The surface covered by this binder was a short stretch of helix, loop and helix, with a tyrosine in the connecting loop and a mixture of greasy and polar side chains on either side. It belonged to a 2Fe-2S iron-sulfur cluster binding domain-containing protein from Pseudomonadota. Every structure and outcome here was predicted by computation, and none was measured in an assay.

The target sequence: MTQPRAQSRSQTPAQTAAPTDLTVHVNGRAVSVPAADADMSLAEFLHERLDLTGTKVCCGIGVCRACTVGLRNRSNALMEKTLACVTPMSAVANQYVYTVESLANGARLSPLQQAFLEGFAFQCGYCTPGFLMAATALLDHLKGYRLSAEQLDAAIDTWVGGNLCRCTGYVKYRAAIKQAVHRQWQDGA

The starting minibinder, 66 residues long: GPMTRAEAIRELQENLRDVERTVLLIFPTKFPRLYRAAEAFLDDPEGADLSDEELRELAEHLRRAR

Co-folded model of the target and the binder:
């Protein structure tokens, strides 16, 4: 007695639905993200898996913006900003993440980092990395695109004015950003 | 004389990336006409709903930004 072979391929679709590993680029290097880590926050992944501790978490809920990192959705796209403490790894799959560690090349700091350090960055390291990354993204948007002084003031306030800081005055961050912008425009970069 | 409507539209169409930067970087409550002109042009690059003055102001802004 033989039954029709309606079932020789008993499918087990649940076994083929397992999530796959992700790829995220961090500071110019491709990083494999295990599927089990896909819901981990970007900030936690940077700290716990990559030992990149320059990104700081204060509020943890997306309000203070201390955890700001740079993000390009393609390698040649303009840099946007994102809040690492509330961004899951799945949301940045195949994208390009940049942290404050990426701003120096060996022993040389970027002009923006140097201006922050010379001005007052020594007092607290918790808010400065977020300001630096937001400002770095702004400088990227301002390459080859000049603003009047009034327009630049408003652009800085819109772009970085939401980053909260108790350690240094926002006025000092604004001054350092303006200096870096004007230097970039003079150099034609 | 002032830039013609056709000249402004061509300038803006040739520099759509900088029109996008205007929307991203110009503070809308302080520069409302410039912001809204840039936003409307991205929505309709024929510029049909924009006045000659709005198109000229946006095109002149892009020239200064270069």
């Amino acid at each position: 007695m033989t039954q029709p072979r309606a079932q020789s391929r008993s499918q087990t679709p649940a076994q083929t639905a397992a999530p796959t590993d992700l790829t995220v680029h961090v500071n110019g290097r491709a990083v494999s993200v295990p599927a089990a880590d896909a819901d981990m926050s970007l900030a936690e992944f940077l700290h716990e898996r990559l030992d990149l501790t320059g990104t700081k978490v204060c509020c943890g809920i997306g309000v203070c913006r201390a955890c700001t990192v740079g993000l390009r959705n393609r390698s040649n796209a303009l840099m946007e900003k994102t809040l690492a403490c509330v961004t899951p790894m799945s949301a940045v799959a195949n994208q390009y993440v940049y942290t404050v560690e990426s701003l120096a090349n060996g022993a040389r700091l970027s002009p923006l980092q140097q201006a922050f350090l010379e001005g007052f960055a020594f007092q607290c390291g918790y808010c400065t990395p977020g300001f630096l990354m937001a400002a770095t993204a702004l400088l990227d948007h301002l390459k080859g695109y000049r603003l009047s002084a009034e327009q630049l003031d408003a652009a800085i306030d819109t772009w970085v004015g939401g980053n909260l800081c108790r350690c240094t005055g926002y006025v000092k961050y604004r001054a350092a950003i303006k200096q870096a912008v004007h230097r970039q425009w003079q150099d034609g970069a | 004389g002032p830039m013609t409507r056709a000249e402004a539209i061509r300038e803006l169409q040739e520099n759509l990336r900088d029109v996008e930067r205007t929307v991203l970087l110009i503070f809308p409550t302080k520069f409302p006409r410039l912001y809204r002109a840039a936003e409307a042009f991205l929505d309709d690059p024929e510029g049909a709903d924009l006045s000659d003055e709005e198109l000229r102001e946006l095109a002149e802004h892009l020239r200064r930004a270069r």

That tyrosine was target Y145. Around it sat binder D18, R21, T22 and L25 from helix 2, and H61 and A65 from helix 4. The binder loop after helix 2 lay against target E150, Q151 and A154. Each step mutated the working design, meaning the best binder so far, and was judged against it.

## Step 1: T22Y+L62Y

Tyrosines went into binder helices 2 and 4, and the variant ranked worse. T22 had hydrogen bonded to target Y145, which L62 only grazed. The variant had no reliable pose, so crowding around Y145 was only a plausible explanation.

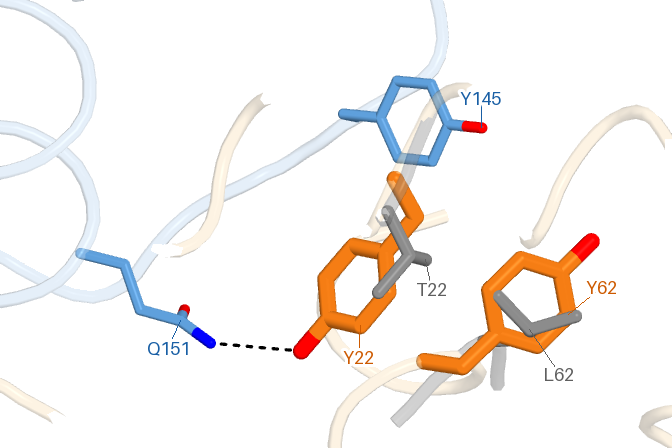
T22Y+L62Y beside target Y145 and Q151, with old side chains gray, new ones orange and target residues blue. The close-ups each come from a single predicted structure, whose polar contacts are dashed; the text follows the consensus of the predictions, so the two can differ.

## Step 2: R21V+H61Y

Predicted affinity was lower with R21V+H61Y. Binder R21 had rested on target Y145 and hydrogen bonded to the K143 backbone, while binder H61 bonded to Y145. The new contacts were uncertain, but a valine side chain could offer neither arginine's reach nor its hydrogen bonds.

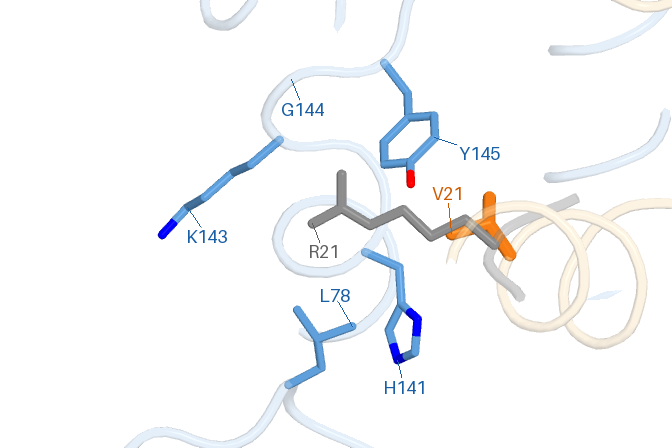
R21V with target L78, H141, K143, G144 and Y145.

## Step 3: R21E+F27Y

This pair reversed a charge in helix 2 and added a hydroxyl in the loop, and it ranked worse. No dependable pose emerged. Glutamate probably could not replace arginine as a donor to the target backbone, though tyrosine may also have disturbed the packing of binder F27 on target A154.

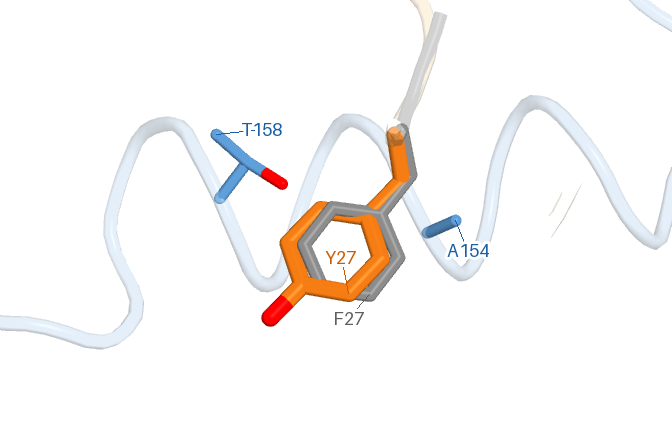
F27Y laid onto the working design's pose, near target A154 and T158.

## Step 4: L25S+R66Y

L25S+R66Y lowered the predicted affinity. Binder L25 had nestled against target H141, Y145 and W159, whereas the terminal R66 hardly reached target R146. The variant could not be placed with confidence, but losing a hydrophobic side chain among those rings seemed the likelier cost.

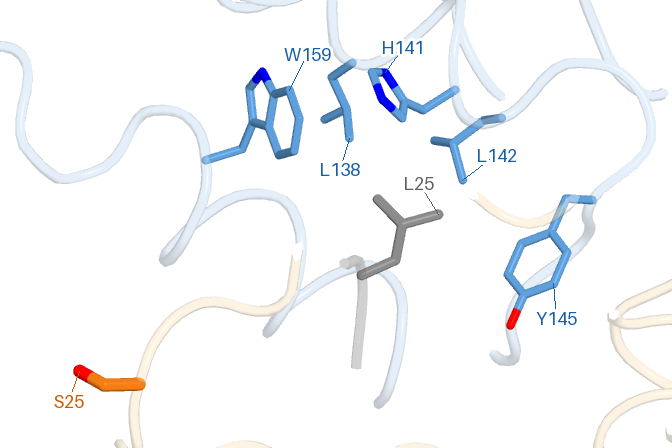
L25S overlaid on the working design's pose, among target L138, H141, L142, Y145 and W159.

## Step 5: T22I+A65N

The design carrying T22I+A65N ranked worse. Isoleucine removed the hydroxyl from a residue that had hydrogen bonded to target Y145. Asparagine enlarged binder A65, which had sat against that ring and bonded backbone to backbone with target R146. Either could have hurt, and the uncertain pose did not say which.

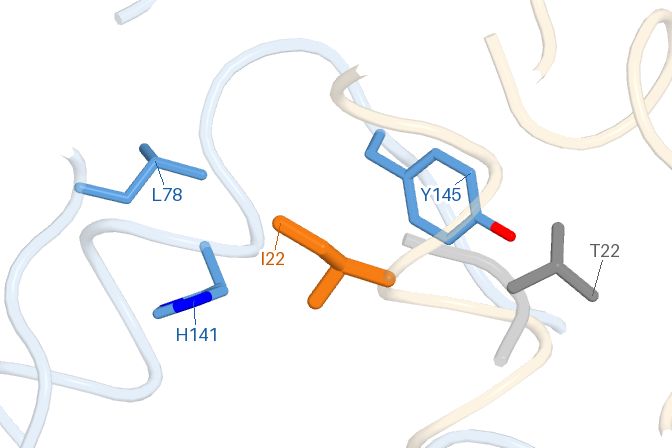
T22I placed on the working design's pose, with target L78, H141 and Y145.

## Step 6: L34F+L62P

With phenylalanine in helix 3 and proline in helix 4, predicted affinity was lower. The original leucines had only brushed target Q151 and Y145, respectively, and the new pose was unresolved, so contacts explained little. Proline, lacking a backbone amide hydrogen, may have disrupted the helix carrying binder H61 and A65.

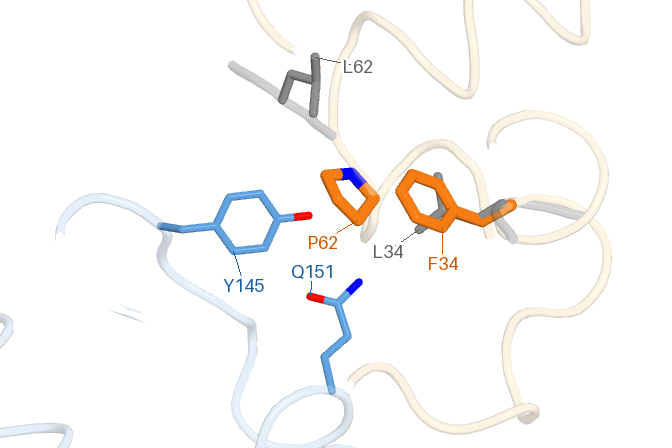
L34F+L62P laid onto the working design's pose, near target Y145 and Q151.

## Step 7: T22Y+F31H

T22Y returned with the loop mutation F31H, and the combination ranked worse. Binder F31 had lain against target E150 and Q151, and histidine offered a smaller, more polar ring. With no trustworthy pose, its effect could not be separated from losing the threonine beside target Y145.

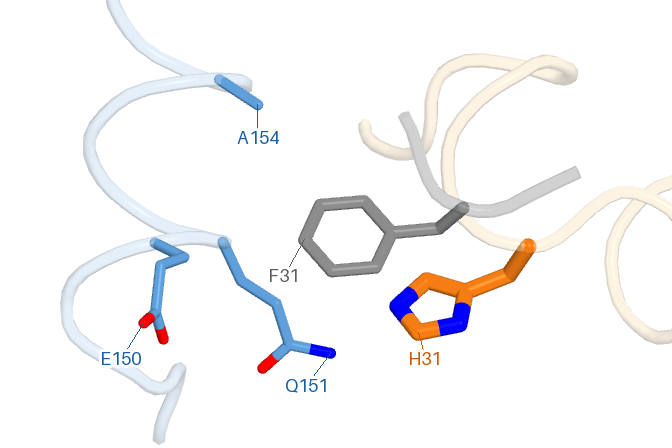
F31H with target E150, Q151 and A154.

## Step 8: F27Q+L62Y

Lower predicted affinity followed F27Q+L62Y. A flexible amide replaced the ring that had covered target A154, and tyrosine added bulk at the fringe of target Y145. A polar group may have suited alanine's methyl poorly, although the modelled complex was too doubtful to confirm it.

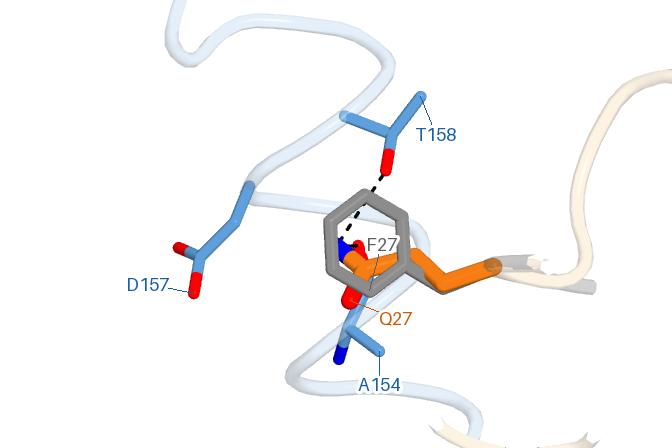
F27Q with target A154, D157 and T158.

## Step 9: R21M+F27H

R21M+F27H ranked worse than the working design. Methionine kept much of arginine's length but not its ability to donate a hydrogen bond to the target K143 backbone. Histidine made the ring facing target A154 more polar. Both were possible costs in a variant with no settled pose.

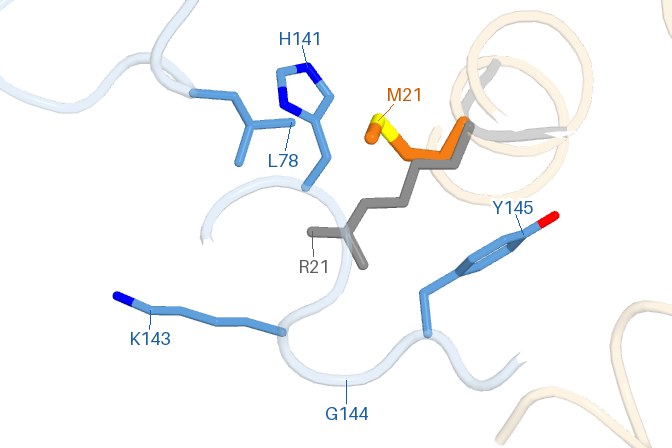
R21M overlaid on the working design's pose, with target L78, H141, K143, G144 and Y145.

## Step 10: I26N+F27I

Neighboring loop residues changed together, and predicted affinity came out lower. Binder I26 had leaned on target Q151, and binder F27 on target A154. Where their replacements sat was unclear, but the loop had less nonpolar surface to offer, which may have mattered.

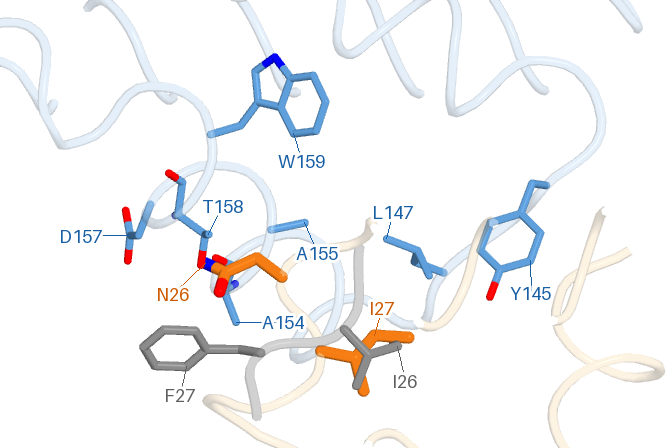
I26N+F27I placed on the working design's pose, near target residues including L147, A154, T158 and W159.

## Step 11: K30G+A65H

The K30G+A65H variant ranked worse, leaving the starting sequence as the working design. Glycine removed the loop lysine's packing and salt bridge with target E150. Histidine put a ring where binder A65 had closely approached target Y145 and R146. Without a credible pose, lost attraction and added crowding both remained possible.

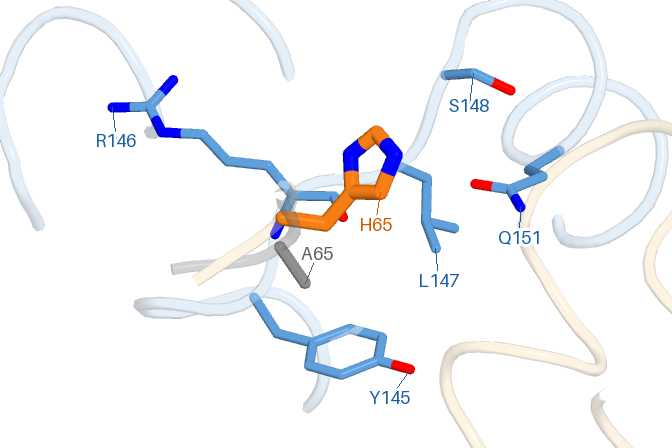
A65H laid onto the working design's pose, with target Y145, R146, L147, S148 and Q151.

## Step 12: L24S+I26L

L24S+I26L ranked better and became the working design. In helix 2, L24 had scarcely met target H141 and W159. Serine hydrogen bonded to H141 and also made a backbone hydrogen bond with W159, suggesting that a small polar residue suited this spot beside the rings' nitrogens. In the loop, leucine kept isoleucine's contact with target Q151.

Elsewhere, binder R17 gained a hydrogen bond to the target N76 backbone, and binder L25 reached target L142. Binder F27 left target A154 and now lay on T158, while binder K30 lost its packing and salt bridge with target E150. That bridge thus looked dispensable, though neither mutation alone could be credited with the gain.

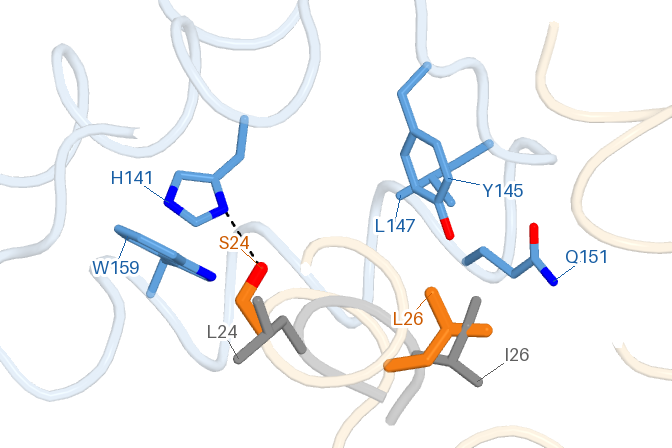
L24S+I26L with target H141, Y145, L147, Q151 and W159.

## Step 13: F27L+A65D

On this new background, F27L+A65D gave far lower predicted affinity. Leucine replaced the ring resting on target T158, and aspartate brought a charge to the close contact with target Y145 and the R146 backbone. Partly burying a carboxylate could have been costly, but there was no reliable pose to check that against.

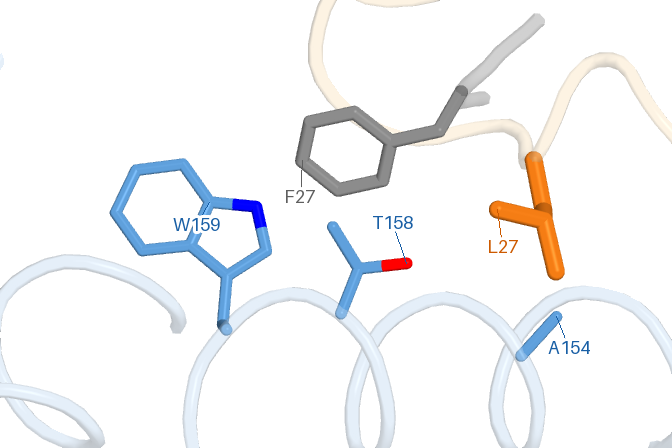
F27L with target A154, T158 and W159.

## Step 14: D18N+F27P

With D18N+F27P the design ranked far better, and both mutations were carried forward. Asparagine in helix 2 lay against target Y145 as aspartate had, minus the charge. Proline sat on target A154, where phenylalanine had been touching T158, and neighboring binder L26 gained a contact with target L147.

Proline may have held the loop in a favorable shape, a backbone restraint that none of the other residues tried at position 27 could supply. Removing a charge beside the tyrosine may also have helped, and no variant separated the two.

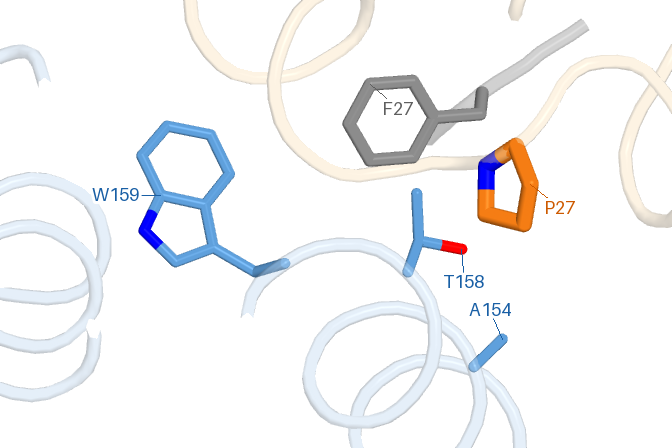
F27P with target A154, T158 and W159.

## Step 15: R17L+R66W

Two arginines became hydrophobic residues, and predicted affinity was far lower. In helix 2, leucine still touched target L78 but lost arginine's hydrogen bond to the N76 backbone. At the binder's end, R66 had made a backbone hydrogen bond with target R146, whereas tryptophan found no lasting contact.

Binder R21 also slipped off target H141, while binder L62 gained a contact with target Y145. The lost hydrogen bonds may have anchored the edges of the interface, though their separate contributions were unknown.

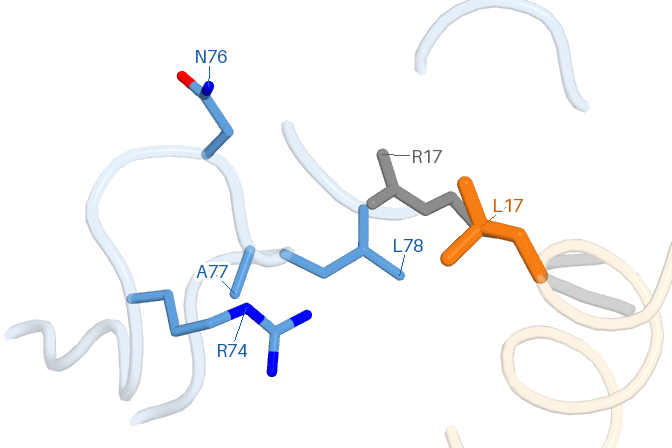
R17L with target R74, N76, A77 and L78.

## What the predictions favored

The best design overall came from step 14. It carried L24S+I26L and D18N+F27P, and it ranked far better than the start.

Its sequence: GPMTRAEAIRELQENLRNVERTVSLLPPTKFPRLYRAAEAFLDDPEGADLSDEELRELAEHLRRAR

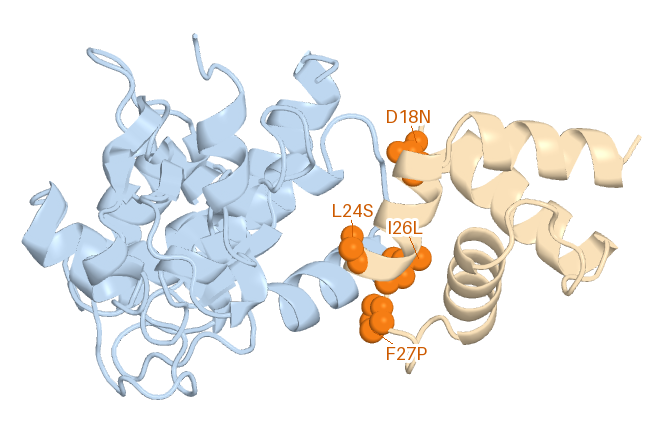
The whole final complex, with the target pale blue, the binder pale orange and side chains that differ from the start as orange spheres.

The predictions favored a binder that surrounded target Y145. In the best design, binder T22 and H61 supplied hydrogen bonds to it, while a neutral N18 and a small A65 lay against it. Hydrophobic L25 fitted among target H141, L142, Y145, A155 and W159. Long arginines at binder positions 17 and 21 reached the target backbone, a small hydroxyl at 24 met target H141, and the binder's last two residues held target R146 through backbone hydrogen bonds.

In the binder loop, the preference was for nonpolar packing: leucine at 26 against target L147 and Q151, proline at 27 against A154, and phenylalanine at 31 against E150 and Q151.

Because mutations always came in pairs, advice about any single position remained an inference. With that limit, the predictions argued against replacing the arginines at binder positions 17 and 21, putting larger side chains at 22 or 65, making 25 or 26 polar, or placing proline inside helix 4.